# Mutating a minibinder against a bacterial NodB homology domain

The target, a bacterial NodB homology domain-containing protein: MRLAHNIGNIKHSNYHTREQILACEEPIGFDGVYRSVYKNQDVLRNKSGIMFVMGDHLGGNNEFDLENVPKLESFCTLGEVKELCRRYDFEIGWHTWSHRNLCELSEREITQEVAAPFQTKYFRYPYGEYNDLVVQCVKRAGYKQAYAVTQGVHDDPYRLFSNYVDWI

The starting binder, 85 residues long: MIEEAIEKGKELLEKAKSLPKKEENATDLILIYNEFVNALPEVISDDFLIDSFKYILSAKDTEEYFDRVIEAMEDLLEELEEKAQ

The site combined a hydrophobic patch around target Trp97 and Pro117, a loop with accessible backbone running from Ala115 to Thr120, and a helix bearing Arg108, Thr111 and Gln112. The binder met it mainly with helices 2 and 3, and formed salt bridges to target Arg108 and Lys82.

All structures and binding effects described here were computed, not measured in a laboratory. Each variant was made from, and compared with, the baseline, meaning the best design up to that point.

## The hydrophobic patch and neighboring loop

The first variant combined Asn38 to Gln in helix 2 with Ile50 to Phe in helix 3, and its predicted affinity improved over the starting design. Gln38 kept the backbone hydrogen bond to target Gln119, and its longer side chain reached the backbone of Phe118 and Thr120. Phe50 retained Ile50's contacts with target Trp97 and Pro117 while adding Gly55, Leu58, Leu78 and Phe118. Either mutation could have helped, and both entered the baseline.

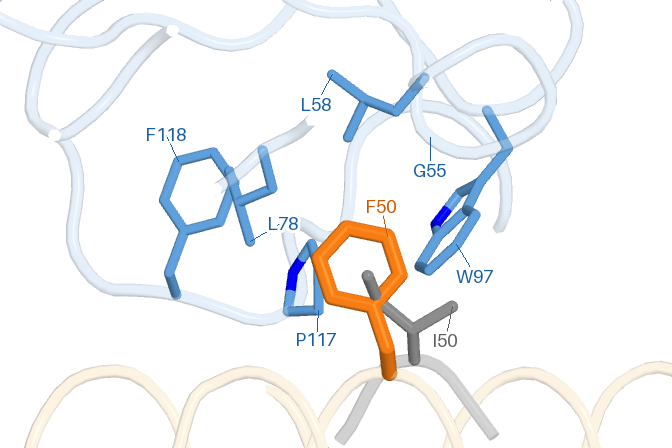
Ile50 to Phe near target Leu58, Leu78, Trp97, Pro117 and Phe118, with the old side chain gray, the new one orange and target residues blue. The close-ups each come from a single predicted structure, whose polar contacts are dashed; the text follows the consensus of the predictions, so the two can differ.

## Along helix 2

Glu23 to Trp and Ala39 to Thr were evaluated together, and the computed call was strongly unfavorable. Glu23 had formed a salt bridge with target Arg108, whereas Ala39 had only grazed Gln119. The variant could not be placed reliably on the target, so the lost charge was only a suspect.

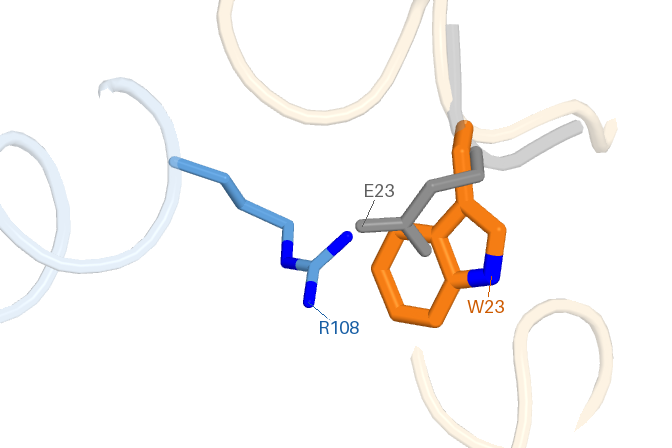
Glu23 to Trp, shown with target Arg108.

Ala26 to Val with Val37 to Arg was predicted to make binding much worse. Val26 lay against target Arg108, as alanine had. Val37 had rested on target Pro117, and arginine added hydrogen bonds to the backbone of Ala116 and Phe118. However, binder Gln38 traded its bonds to target Phe118 and Thr120 for one to Ala141, suggesting that the two long side chains competed for the loop.

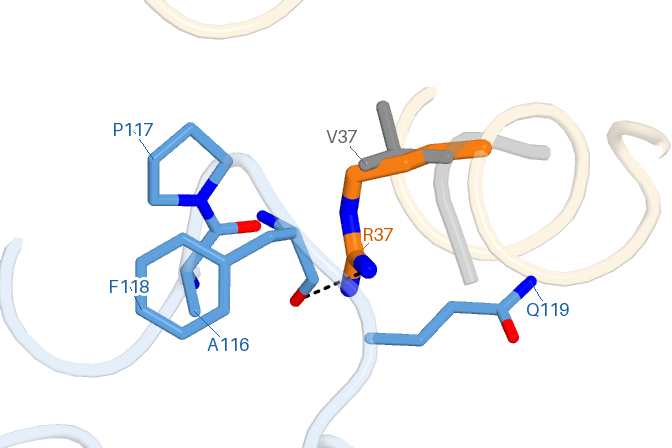
Val37 to Arg beside target Ala116, Pro117, Phe118 and Gln119.

With Ile30 to Val, the target was expected to be held more weakly. Valine still touched target Thr111 and Gln112, but binder Phe50 lost contact with target Phe118. Being one carbon shorter, valine may have filled the space against the target helix less well.

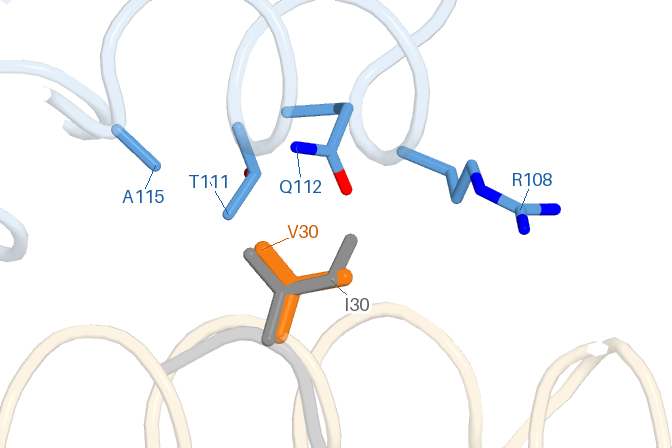
Ile30 to Val among target Arg108, Thr111, Gln112 and Ala115.

## Around target Arg108 and Gln112

In silico, affinity declined for the variant pairing Glu23 to Tyr with Leu57 to Asp. Tyr23 lay against target Arg108 and hydrogen-bonded to it, but could not offer a salt bridge. In helix 3, Leu57 had contacted target Trp97 and Gln112, whereas aspartate merely brushed Gln112. Both the lost charge pair and the lost nonpolar contact plausibly mattered.

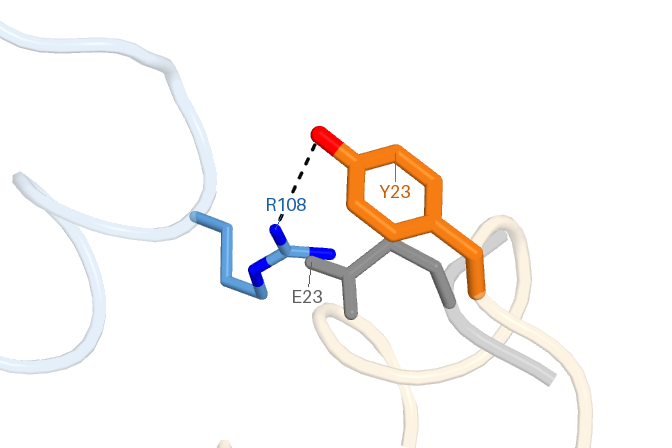
Glu23 to Tyr, shown with target Arg108.

Glu23 to Trp was then evaluated alone, and the prediction was strongly unfavorable. The indole ring settled against target Arg108 and Thr111 in place of the salt bridge. The binder shifted, with its Ala26 leaving target Arg108 and its Thr27 and Ile30 leaving Thr111. This suggested that the glutamate helped hold helix 2 in register.

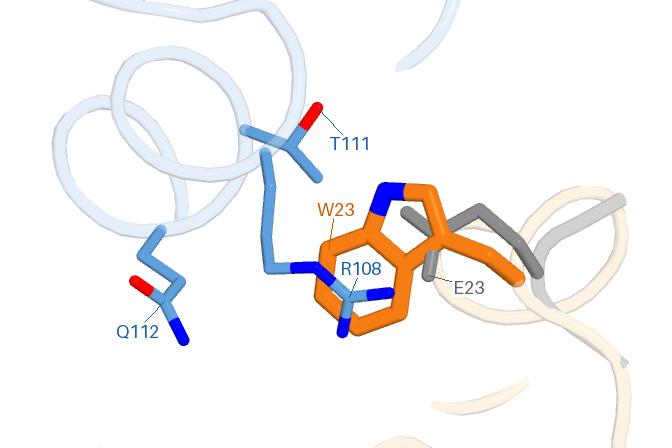
Glu23 to Trp near target Arg108, Thr111 and Gln112, with the old binder laid onto the new pose.

Glu23 to Val together with Val37 to Ala made the modelled binding far worse. The pair removed the charge facing target Arg108 and trimmed the side chain resting on Pro117. No dependable binding arrangement emerged, and the two effects could not be separated.

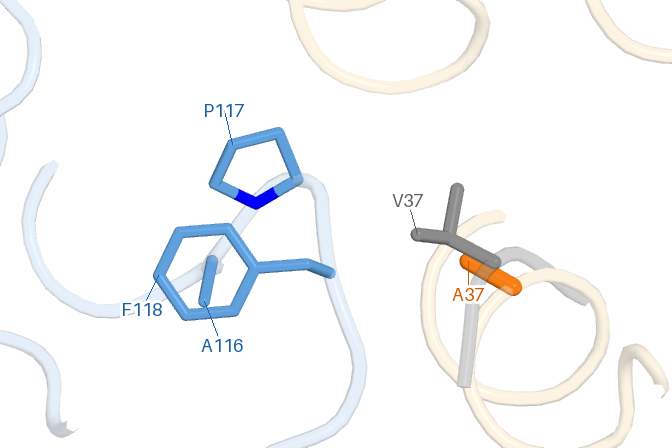
Val37 to Ala beside target Ala116, Pro117 and Phe118.

With Thr27 to Ile in helix 2, the target was predicted to be held more tightly. Threonine had touched target Thr111, while isoleucine lay against Glu107 and Arg108. Charged side chains have nonpolar stems, and isoleucine probably covered these well. The mutation joined the baseline.

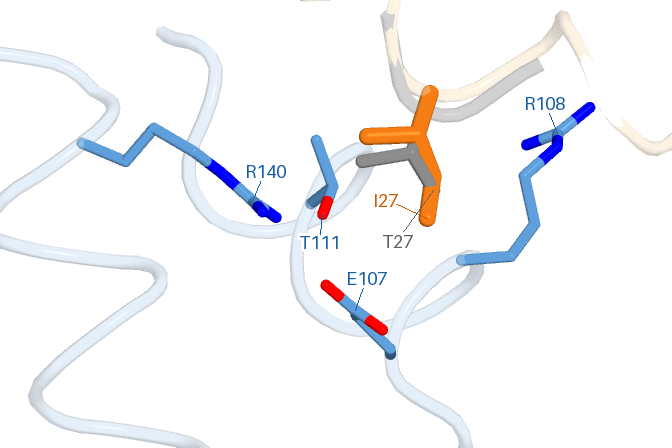
Thr27 to Ile among target Glu107, Arg108, Thr111 and Arg140.

## The two ends of the helix 2 contact

Computed affinity fell below the baseline for Val37 to Lys with Ala39 to Ile. Position 39 stayed marginal, only skimming target Gln119. Lys37 kept valine's contact with target Pro117 and gained hydrogen bonds to Ala116 and Gln119, but binder Gln38 lost its bonds to target Phe118 and Thr120. As with arginine, a long basic residue seemed to displace its neighbor.

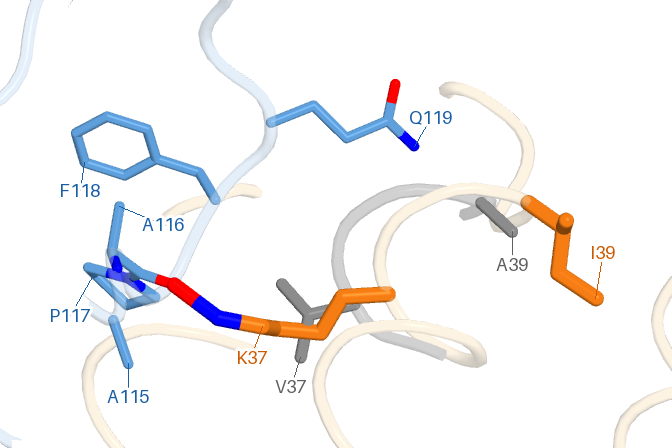
Val37 to Lys and Ala39 to Ile along target Ala115 to Gln119.

Ala26 to Asp and Ile27 to Tyr were assessed together, and the computed verdict was heavily unfavorable. Both original residues had lain against target Arg108, and Ile27 against Glu107 too. Although aspartate can pair with arginine, the variant had no trustworthy placement from which to read new contacts.

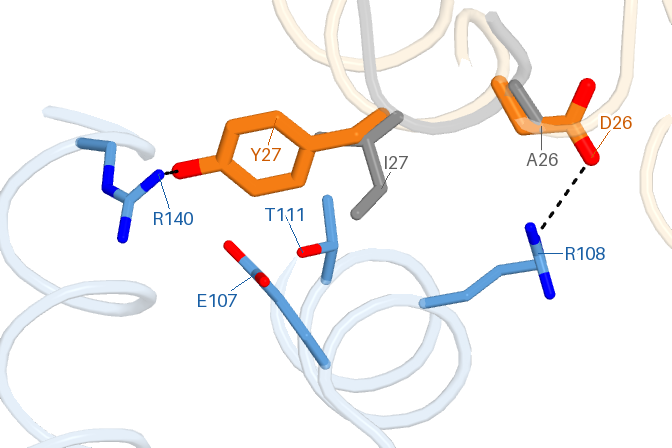
Ile27 to Tyr and Ala26 to Asp near target Glu107, Arg108, Thr111 and Arg140.

## Charged and polar positions across the binder

Ala26 to Gln with Lys54 to His left predicted binding about the same. Gln26 maintained the contact with target Arg108. In helix 3, Lys54's salt bridge to target Asp56 gave way to a histidine contact with Trp97, while binder Ile30 and Leu57 lost some packing. Gains and losses may have cancelled, and the baseline was kept.

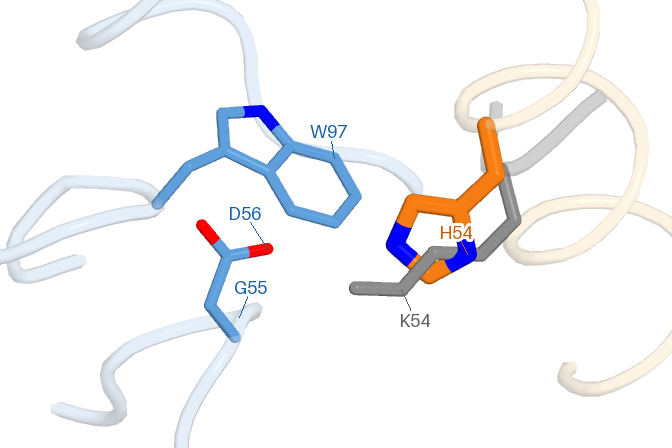
Lys54 to His beside target Gly55, Asp56 and Trp97.

With Ile27 to Ser and Asp46 to Asn, a weaker hold on the target was expected. Serine hydrogen-bonded to target Glu107 and touched Thr111, but gave up isoleucine's contact with Arg108. Asn46, in helix 3, lay against target Leu78 and Lys82 without the salt bridge to Lys82. The new hydrogen bond apparently did not repay these losses.

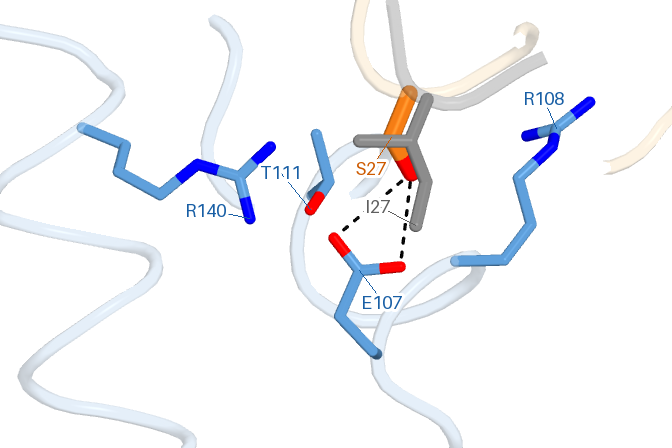
Ile27 to Ser among target Glu107, Arg108, Thr111 and Arg140.

In silico, the Glu11 to Lys variant was on par with the baseline. Neither residue at this helix 1 position made lasting contact with the target, which probably explained why reversing the charge mattered so little. It was not carried forward.

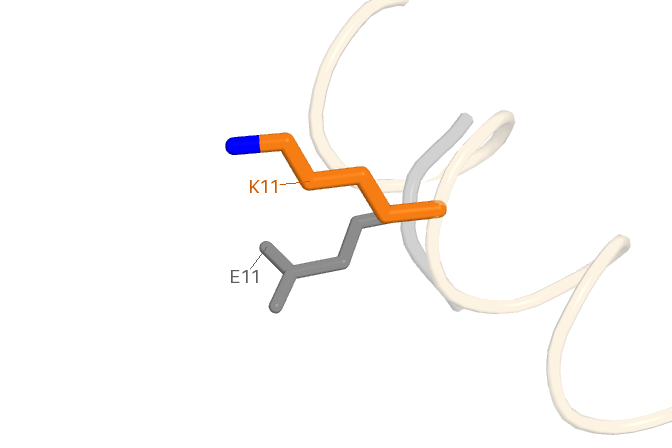
Glu11 to Lys, with no target residue close enough to be drawn.

## Packing against the target helices and loop

Ile27 to Tyr was evaluated by itself, and the computed call was strongly unfavorable. Where isoleucine had fitted against target Glu107 and Arg108, tyrosine left no credible model of the complex. The ring may have been too bulky, and this mutation could have accounted for the earlier result with Asp26.

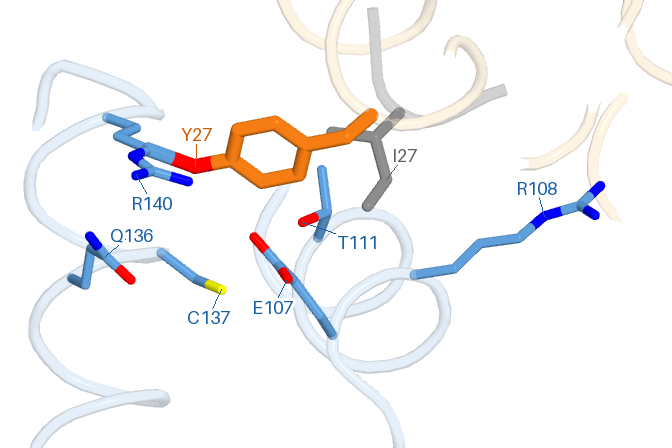
Ile27 to Tyr near target Glu107, Arg108, Thr111, Gln136, Cys137 and Arg140.

Leu40 to Tyr with Phe53 to Val was predicted to make binding worse. Leu40, in the loop after helix 2, had hydrogen-bonded through its backbone to target Gln119, but Tyr40 made no consistent contact. In helix 3, Phe53 had spanned target Trp97, Ala115, Ala116 and Pro117, whereas valine reached only Trp97. The smaller side chain likely left the patch underfilled, though either mutation could have contributed.

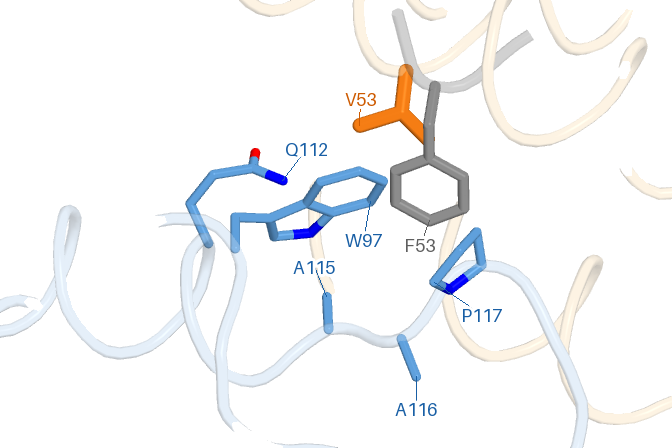
Phe53 to Val among target Trp97, Gln112, Ala115, Ala116 and Pro117.

With Glu23 to Trp and Asn34 to Leu, the modelled hold on the target was far weaker. Trp23 again touched target Arg108 without a salt bridge. Leu34, midway along helix 2, replaced a hydrogen bond to the backbone of target Ala141 with nonpolar contacts to Ala115 and Ala141. Because Trp23 alone had been very costly, leucine's share was unclear.

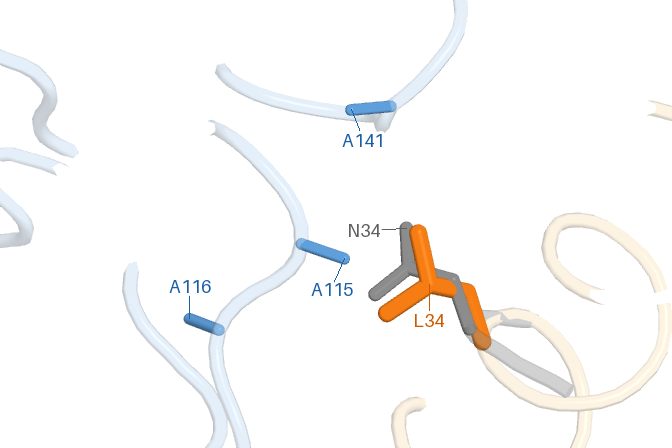
Asn34 to Leu beside target Ala115, Ala116 and Ala141.

Computed affinity dropped sharply for Asn34 to Phe with Asp46 to Asn. Phe34 touched target Ala115, Ala116, Ala141 and Tyr143 but could not keep the hydrogen bond, and Asn46 again lacked the salt bridge to target Lys82. Binder Ile30 also came away from target Arg108, Thr111 and Gln112, so the ring may have wedged the helices apart.

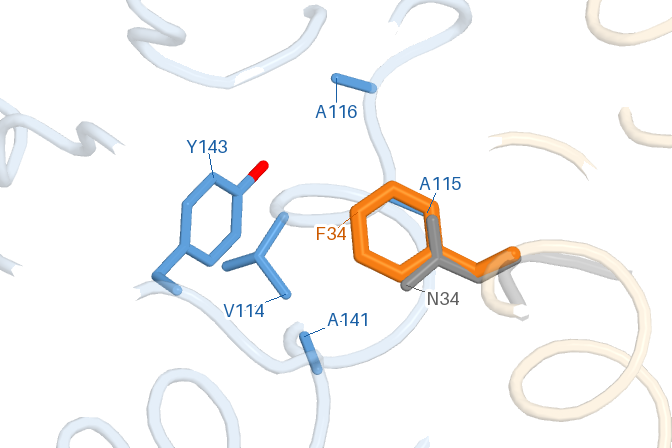
Asn34 to Phe among target Val114, Ala115, Ala116, Ala141 and Tyr143.

Phe50 to Leu and Tyr65 to Leu were evaluated together, and the predicted effect was favorable. Leu50 retained target Leu78, Trp97 and Pro117 but released Leu58 and Phe118. In helix 4, Leu65 gave up tyrosine's hydrogen bond to target Gln112 and only just reached Arg108. Binder Asn34 regained a contact with target Ala115, but the contacts offered no clear explanation for the gain. Both mutations entered the baseline.

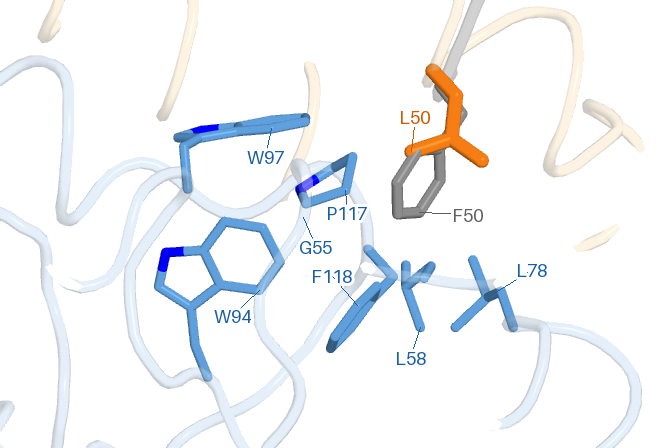
Phe50 to Leu near target Leu58, Leu78, Trp94, Trp97, Pro117 and Phe118.

## The whole interface

That variant was the best overall, carrying Thr27 to Ile, Asn38 to Gln, Ile50 to Leu and Tyr65 to Leu. It was predicted to bind far better than the starting design, with a confidently modelled interface.

Its sequence: MIEEAIEKGKELLEKAKSLPKKEENAIDLILIYNEFVQALPEVISDDFLLDSFKYILSAKDTEELFDRVIEAMEDLLEELEEKAQ

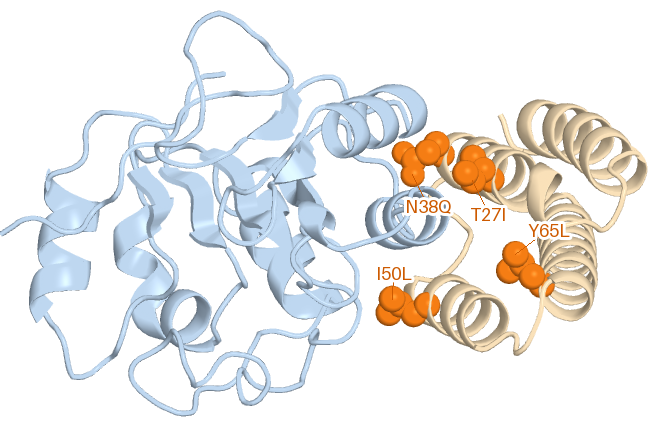
The final complex, with the target pale blue, the binder pale orange and side chains that differ from the start as orange spheres.

Along the target helix bearing Arg108, the predictions favored glutamate at binder position 23 for the salt bridge, and isoleucine at 27 and 30 for nonpolar packing. These preferences had the firmest support, since each position was varied alone.

The remaining preferences rested on paired mutations. Against the patch around target Trp97 and Pro117, the predictions favored hydrophobic binder residues: Val37, leucine or phenylalanine at 50, Phe53 and Leu57. The target's exposed backbone appeared to suit amides, with binder Asn34 bonding to Ala141 and binder Gln38 to Phe118 and Thr120. Binder Leu40 supplied a backbone bond to target Gln119, and binder Asp46 paired with target Lys82. The hydrogen bond from binder Tyr65 proved dispensable in the models.

The predictions argued against removing the acids at binder positions 23 and 46, placing an aromatic ring at 27 or 34, putting a long basic residue at 37, or shrinking 30 or 53. They favored side chains that fitted without dislodging their neighbors over those that simply touched more of the target.